User: The starting design is a nanobody against hydroxyisourate hydrolase from Botryosphaeriales. How does it sit on its target?

Target: MPKPKPDAVNRAVALAEQLANRSAAAKPQQSSSTAMAQKRPPITCHVLDTTAGRPAASIPVSLTLLSPYGPSTPLSATTNGDGRVTAWAAPAGDPTTLEEIFHNIKAHEESGEHAEMVWALRFETKAYWEQRGVQAFFPEVEIKFVVRGRDEHYHVPLLLGPFNYTTYRGS

Starting design: EVQLVESGGGLVQPGGSLTLSCAASGFTFSRFLMAWYRQAPGKKRELVAYIFIDLSTVYMKSVKGRFTISRDNAKNSVYLQMNSLRAEDTAVYYCAALDLKEMEWYWGQGTLVTVSS

Structure prediction before any mutation:
């Protein structure tokens, strides 16, 4: 059973604890920033089923920070009726949000450190095809991408077929 | 007003050939993935092929080698050359466009292809 290296696990835990502590301390302040409710998260994705020509709903998706401090405990979501993920759930016992992770890393960049992140999206597509009577070639789809501190938003569309897929940086 | 108008459907014998055309208007063609879908009686709509602006293509396994999708970006047109037609290719064929920026589908009204003796 391979395990993460102690240094990587320790850094991921430290980041989560820092962001959890900052989030808890900011709870009264966060009520004053509810204007953020209209903003999309910094990472979103969209799954379209190319065989049917329609959205692919109800696909579980996880989002993991791979670098720095990775791999993190994944954030999770499920594609909605439009095939979109527009919000992420933090792991149980870790209230750190995607927005807080982005904010913390951008703060490091403003202090003179470069903070490029590598993230992975994992789409649990096997069950989607099995429910439709199709034995797909891919057991799941995982997409790695780079997030730089200058950009505010990353959209990752997935054009999904059982024997092919296409992704690109969307808007 | 995105509009997709298919033409070229008809009756053809097994082993025959047919070319479908789709004229597109009302959008910036270069931003769209273009596709053909089909729906046989009693079946779900299924992908036949799609083609990107750079002419890269994806085909269903059942039509690969027999059907060819092409696009003429200057004329805003998409074509489907269907060769070696079989009875199971009988369906209404739809031209489709996917806006790769907004992630929205647009559909034509369809053209009927019947393959029978």
């Amino acid at each position: 059973m391979p395990k993460p290296k102690p240094d990587a696990v320790n850094r991921a835990v430290a980041l989560a604890e820092q962001l959890a502590n900052r989030s808890a301390a900011a709870k009264p302040q966060q009520s004053s920033s509810t204007a953020m409710a209209q903003k999309r998260p910094p990472i979103t994705c969209h799954v379209l089923d190319t065989t049917a020509g329609r959205p692919a709903a109800s696909i579980p998706v996880s989002l993991t920070l791979l670098s720095p401090y990775g791999p993190s405990t994944p954030l999770s979501a499920t594609t909605n009726g439009d095939g979109r993920v527009t919000a992420w759930a933090a792991p149980a016992g870790d209230p750190t949000t995607l927005e807080e992770i982005f904010h913390n890393i951008k703060a490091h960049e403003e202090s003179g450190e470069h903070a490029e992140m590598v993230w992975a999206l994992r789409f649990e597509t096997k069950a989607y095809w099995e429910q439709r009577g199709v034995q797909a070639f891919f057991p799941e789809v995982e997409i790695k991408f780079v997030v730089r501190g200058r950009d505010e938003h990353y959209h990752v569309p997935l054009l999904l077929g059982p024997f092919n897929y296409t992704t690109y940086r969307g808007s | 007003e995105v509009q997709l108008v298919e033409s070229g459907g008809g009756l053809v014998q097994p082993g025959g050939s047919l070319t479908l055309s789709c004229a597109a208007s009302g959008f910036t063609f270069s931003r769209f993935l273009m596709a053909w879908y089909r729906q046989a009686p009693g079946k779900k709509r299924e992908l036949v092929a799609y083609i990107f602006i750079d002419l890269s293509t994806v085909y269903m396994k059942s039509v690969k080698g027999r059907f060819t999708i092409s696009r003429d970006n200057a004329k805003n047109s998409v074509y489907l050359q269907m060769n070696s037609l079989r009875a199971e290719d009988t369906a209404v064929y739809y031209c489709a466009a996917l806006d790769l920026k907004e992630m929205e589908w647009y559909w034509g009204q369809g053209t009927l292809v019947t393959v029978s003796s």

Expert: It covers a patch of strands and loops. With each chain numbered sequentially, CDR3 residues Leu98 and Met103 lie on strands carrying target His46, Leu48, Pro157 and Leu159, while the binder's Leu100 meets target Tyr168. In CDR2, Tyr50 rests on target Thr50, and Phe52 on target Leu159 and Thr166.

The framework holds the target loop from Thr50 to Gly53. Binder Tyr37 and Leu47 hydrogen-bond to that loop's backbone, and binder Trp107 lies against it. All structures and binding effects here are predicted by computation, not measured in a laboratory.

User: What happens in the first step, with Tyr50Leu and Met103Asp?

Expert: The variant is predicted to bind more weakly, so the start remains the working design. Binder Tyr50 touches target Thr50, and binder Met103 nestles against target His46, Leu48 and Pro157. The variant cannot be placed reliably, but burying a charged aspartate on that largely nonpolar patch is plausibly costly.

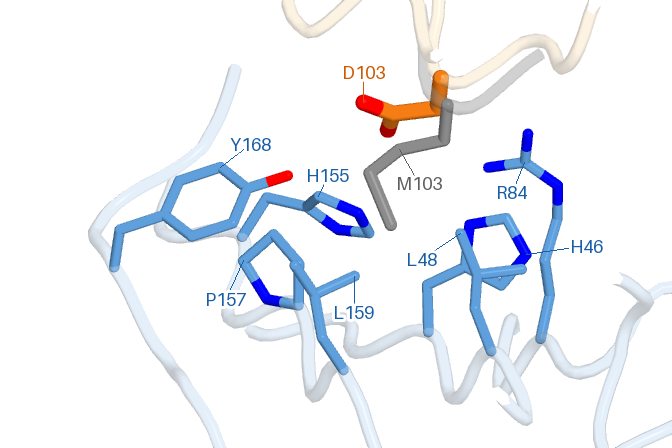
Met103Asp is overlaid on the earlier pose, old side chain gray and new orange, with target residues including His46, Leu48 and Pro157 in blue. Only one of the repeated predictions is pictured each time, with dashes for its possible hydrogen bonds; only those that persist from model to model count as bonds in the text.

User: What about Leu98Ile with Trp105Glu?

Expert: This pair underperforms in silico and is dropped. Binder Leu98 contacts target Leu48 and Leu159, while binder Trp105 covers target Gly53. Glycine leaves the backbone exposed to a flat ring, which glutamate probably replaces poorly, although the new contacts are uncertain.

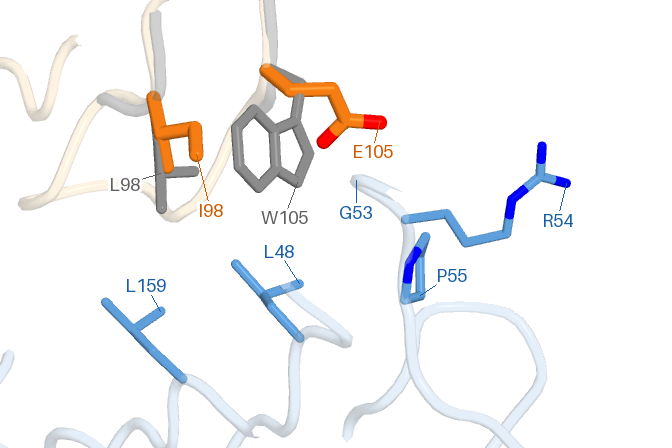
Trp105Glu and Leu98Ile are overlaid on the earlier pose near target Leu48, Gly53 and Leu159.

User: And Tyr50Asp, Leu98Val and Glu102Arg together?

Expert: They make a poorer predicted binder and are not kept. No dependable pose emerges. Aspartate removes the ring beside target Thr50, valine shortens the reach toward target Leu48, and arginine may repel target Arg84, which binder Glu102 only grazes. Any of these could contribute.

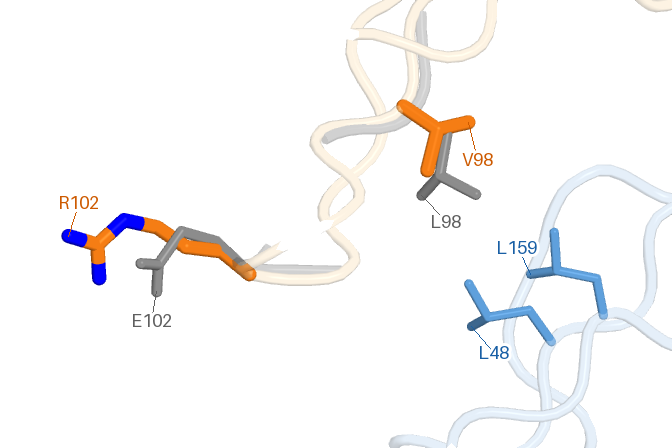
Glu102Arg and Leu98Val appear on the earlier pose with target Leu48 and Leu159.

User: How do Phe52Tyr and Val58Ile fare in CDR2?

Expert: They are computed to be unfavorable, so the working design stands. Binder Phe52 leans on target Leu159 and Thr166, and binder Val58 just brushes target Asn164. Both edits add bulk, so crowding is possible, but there is no trustworthy pose to confirm it.

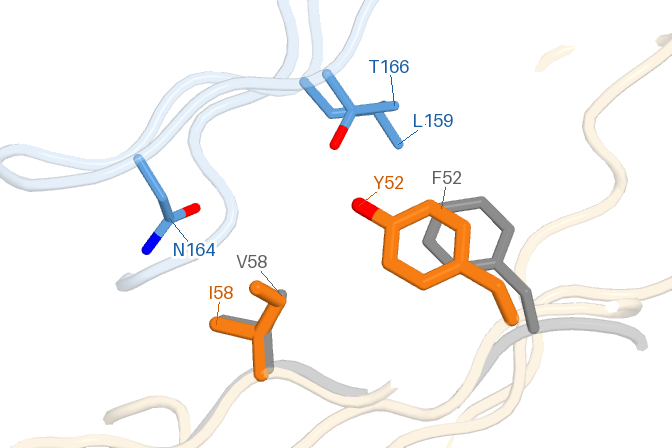
Phe52Tyr and Val58Ile are superimposed on the earlier pose beside target Leu159, Asn164 and Thr166.

User: What do Val58Leu and Leu100Tyr do?

Expert: The variant is predicted to bind much more weakly and is set aside. Binder Val58 hardly engages the target, whereas binder Leu100 both presses against target Tyr168 and hydrogen-bonds to it through its own backbone. A larger ring might upset both interactions, though the new arrangement is unresolved.

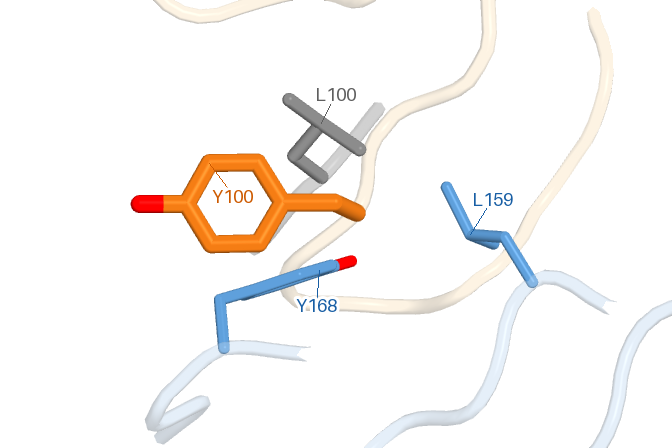
Leu100Tyr is shown with target Leu159 and Tyr168.

User: How about Phe52Ile with Ile53Thr?

Expert: This pair outperforms the start in silico, giving a new working design. Binder Ile52 gives up the ring's contact with target Leu159 and only skims target Thr166, while binder Val58 now settles against target Asn164. Binder position 53 has no lasting contact before or after. A smaller residue at 52 may let CDR2 seat differently, but neither edit is tested alone.

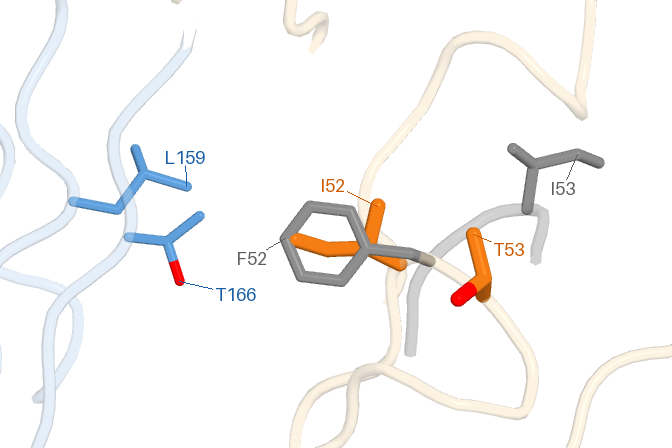
Phe52Ile and Ile53Thr are shown with target Leu159 and Thr166.

User: What follows from Leu100Trp and Glu102Asp?

Expert: They are computed to be strongly unfavorable and are discarded. In the working design, the backbones of Leu100 and Glu102 hydrogen-bond to target Tyr168 and Arg84, respectively. The variant's placement is unclear, but a second large loss with an aromatic at binder position 100 suggests limited room there.

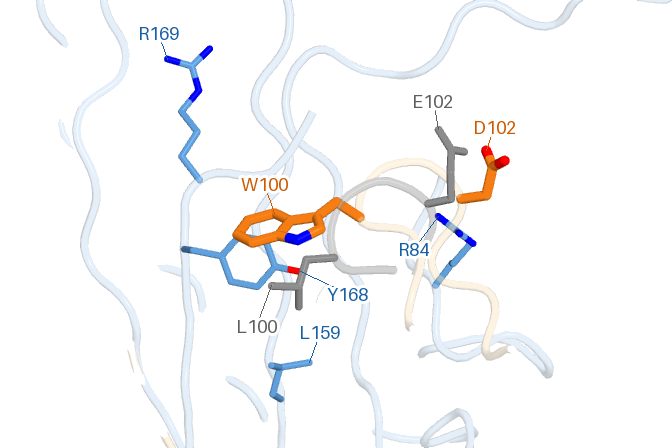
Leu100Trp and Glu102Asp are shown with target Arg84, Leu159 and Tyr168.

User: And Ile52Asn plus Met103Leu?

Expert: The result is predicted to bind more tightly, and both edits carry forward. Binder Asn52 grazes target Thr166 as isoleucine does, and binder Leu103 keeps methionine's contacts with target His46, Leu48 and Pro157. These unchanged contacts do not explain the gain.

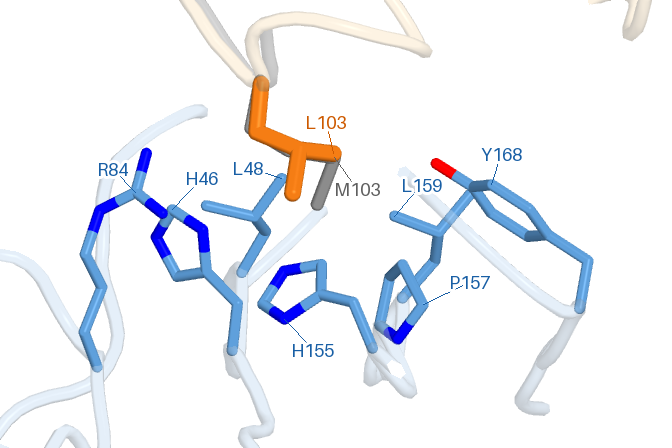
Met103Leu is shown among target His46, Leu48 and Pro157.

User: What comes of Leu98Met, Leu103Asn and Trp105Tyr?

Expert: This step yields a far poorer predicted binder, and nothing is kept. It alters three CDR3 side chains that together cover target His46, Leu48, Gly53, Pro157 and Leu159. With no reliable pose the cause is uncertain, though polar asparagine seems ill suited to the patch that leucine occupies.

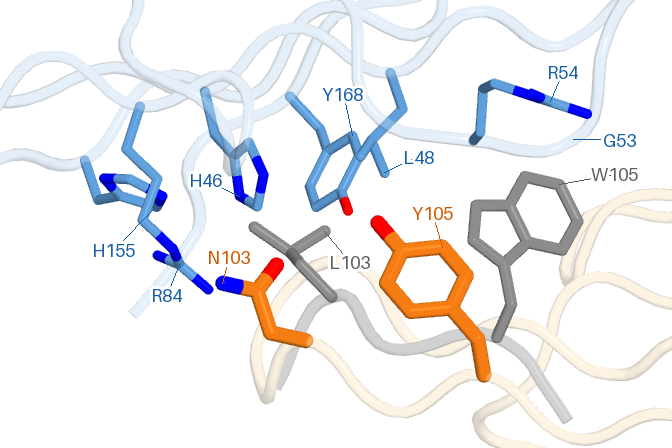
Leu103Asn and Trp105Tyr are laid onto the earlier pose near target His46, Leu48 and Gly53.

User: What about Tyr50Phe, Asp99Ser and Leu103Tyr?

Expert: Together they are computed to be favorable and enter the working design. Binder Tyr103 retains the contacts with target His46, Leu48 and Pro157, reaches target His155, and hydrogen-bonds to the backbone of target Ser171. Binder Phe50 still rests on target Thr50, and binder position 99 makes no stable contact either way.

Elsewhere, binder Trp105 gains contact with target Arg54, while binder Lys101 and Glu102 let go of target Ser171 and Arg84. Tyrosine's broad ring and polar tip offer a likely explanation, but this step cannot separate the three edits.

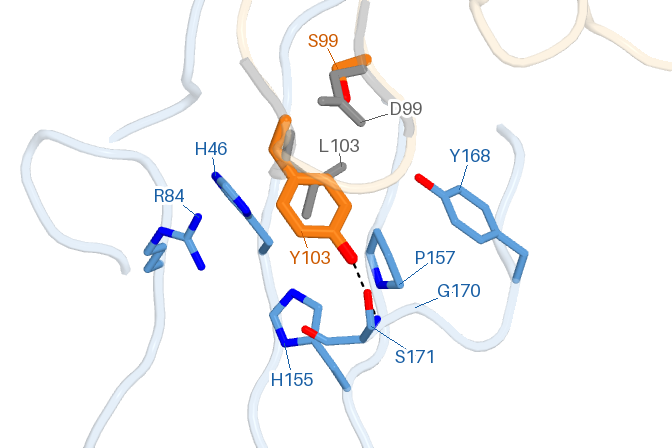
Leu103Tyr and Asp99Ser are shown with target His46, His155, Pro157 and Ser171.

User: How does Tyr103Met with Trp105Phe compare?

Expert: It underperforms in silico by a wide margin and is dropped. Binder Met103 picks up target Leu159 but loses target His155 and the hydrogen bond to target Ser171. Binder Phe105 trades target Thr50 for Leu48. Binder Leu98 and Glu102 regain contacts with target Leu159 and Arg84, apparently without making up the difference.

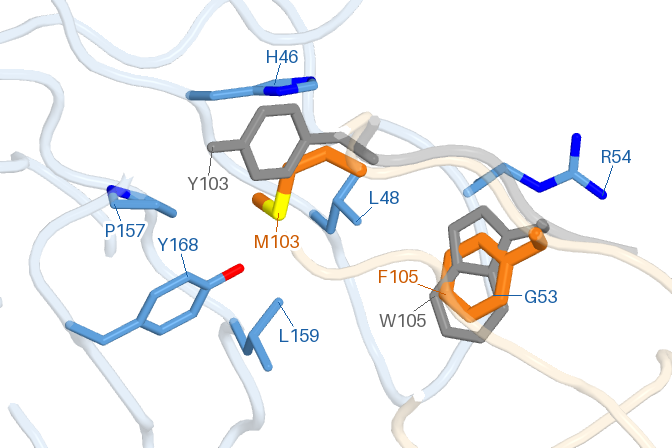
Tyr103Met and Trp105Phe are shown with target His46, Leu48, Gly53 and Arg54.

User: Suppose Phe50Tyr accompanies Tyr103Met and Trp105Phe?

Expert: That variant is predicted to bind more weakly than the working design, which stays, but the loss is smaller than in the previous step. Binder Met103 and Phe105 make the same contacts as in that step, and either ring at binder position 50 touches target Thr50. Tyrosine thus seems preferable in this background, for reasons the contacts do not reveal, which cautions against crediting Tyr50Phe for the earlier gain.

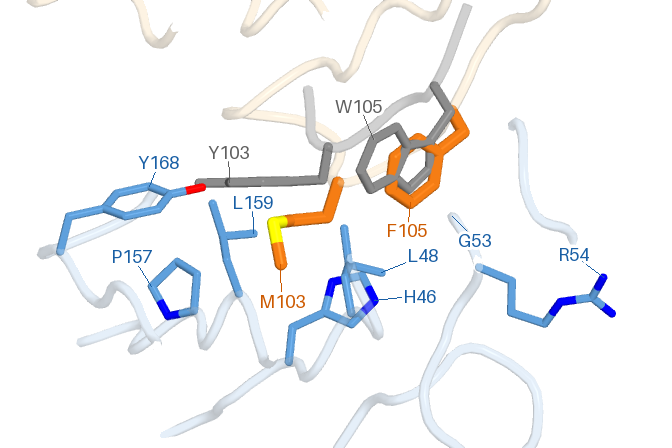
Tyr103Met and Trp105Phe are shown beside target Leu48, Gly53, Pro157 and Leu159.

User: What happens with Phe50Leu, Leu98Asn and Tyr103Leu?

Expert: The combination is a much poorer predicted binder and is not adopted. Its contacts cannot be assigned. The edits remove the ring on target Thr50, put a polar amide where leucine meets target Leu48, and take away the hydroxyl that bonds to target Ser171, so several losses may add up.

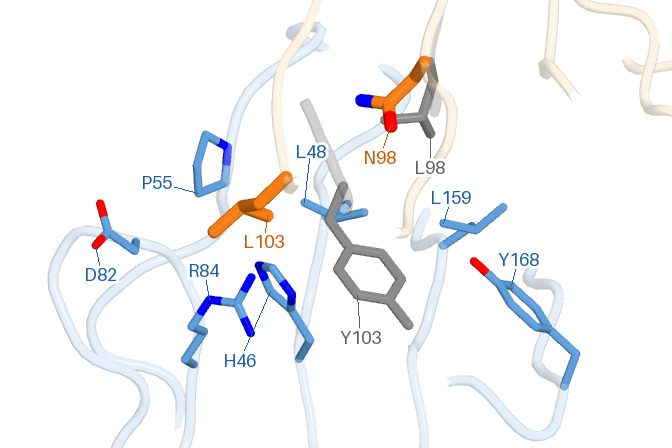
Tyr103Leu and Leu98Asn are overlaid on the earlier pose near target His46, Leu48 and Leu159.

User: And Arg31Lys with Tyr103Met?

Expert: These are computed to be strongly unfavorable, leaving the working design unchanged. Position 31, in CDR1, has no persistent target contact with either side chain, which points toward Tyr103Met. Methionine again loses target His155 and Ser171. Although binder Leu98 regains target Leu159, binder Trp105 loses target Arg54, and that positive residue now lies close to the binder's like-charged Arg45.

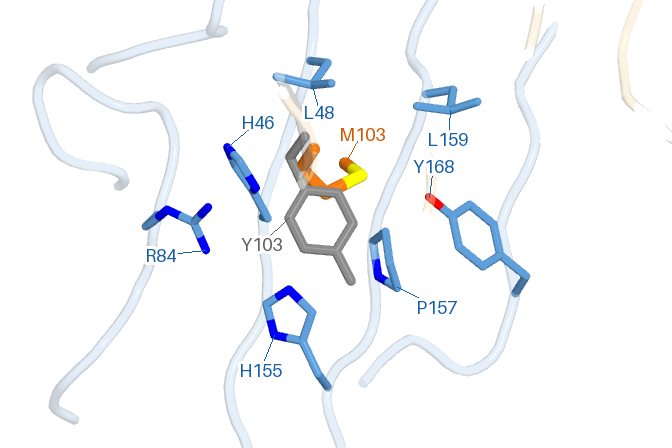
Tyr103Met is shown with target His46, Leu48, His155 and Pro157.

User: How do Leu98Phe and Tyr103Arg fare?

Expert: They underperform heavily in silico, and neither is retained. No pose is convincing. Phenylalanine may be too bulky where leucine meets target Leu48, and arginine brings a positive charge to tyrosine's site among target His46, Leu48, His155 and Pro157.

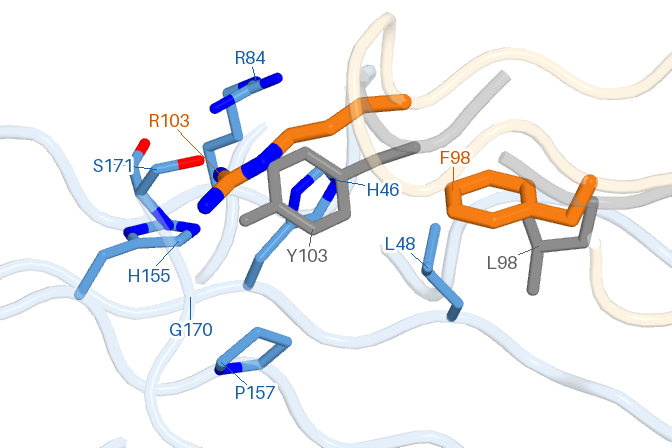
Tyr103Arg and Leu98Phe appear on the earlier pose with target His46, Leu48, His155 and Ser171.

User: What about Tyr103Phe and Trp105Met?

Expert: The variant is predicted to bind far more weakly and is set aside. The pose shifts, with binder Phe103 adding target Val47 and Leu159 but losing target His155 and the bond to target Ser171. Binder Met105 keeps target Gly53 and exchanges target Thr50 and Arg54 for Leu48, while binder Leu98 regains target Leu159. The missing hydroxyl may matter, though the loss of tryptophan could too.

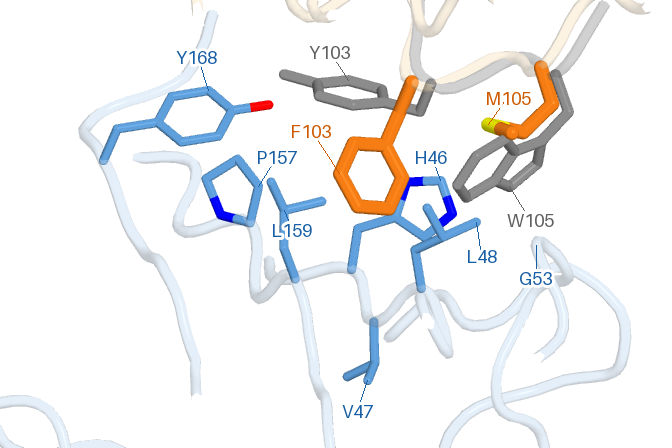
Tyr103Phe and Trp105Met are shown with target His46, Val47, Leu48 and Gly53.

User: Which design comes out best overall?

Expert: The working design from the tenth step is a far better predicted binder than the start, with a confidently modelled interface. It carries Tyr50Phe, Phe52Asn, Ile53Thr, Asp99Ser and Met103Tyr.

Final design: EVQLVESGGGLVQPGGSLTLSCAASGFTFSRFLMAWYRQAPGKKRELVAFINTDLSTVYMKSVKGRFTISRDNAKNSVYLQMNSLRAEDTAVYYCAALSLKEYEWYWGQGTLVTVSS

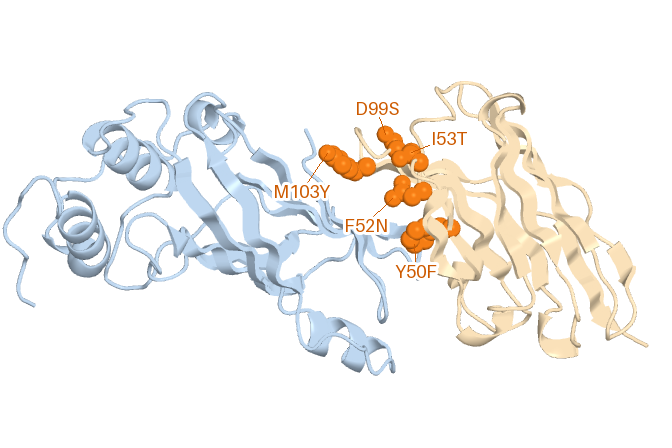
The final complex shows the target in pale blue and the binder in pale orange, with side chains that differ from the start as orange spheres.

User: What does this target want from a binder?

Expert: The predictions favor tyrosine at binder position 103, where it covers target His46, Leu48, His155 and Pro157 and hydrogen-bonds to target Ser171. Around it, they favor binder Leu98 on target Leu48, binder Leu100 on target Tyr168, and binder Trp105 across target Thr50, Gly53 and Arg54. Every variant replacing one of those three underperforms in silico, though always alongside other edits.

In CDR2, they favor an aromatic ring at 50, a residue smaller than phenylalanine at 52, and Val58 against target Asn164. Framework Tyr37, Leu47 and Trp107 also hold the target loop in the final model, but no alternatives are tested.

The predictions argue against charged or small polar residues at binder position 103, aromatics at 100 and smaller replacements at 105. Extra nonpolar contacts alone do not ensure tighter predicted binding.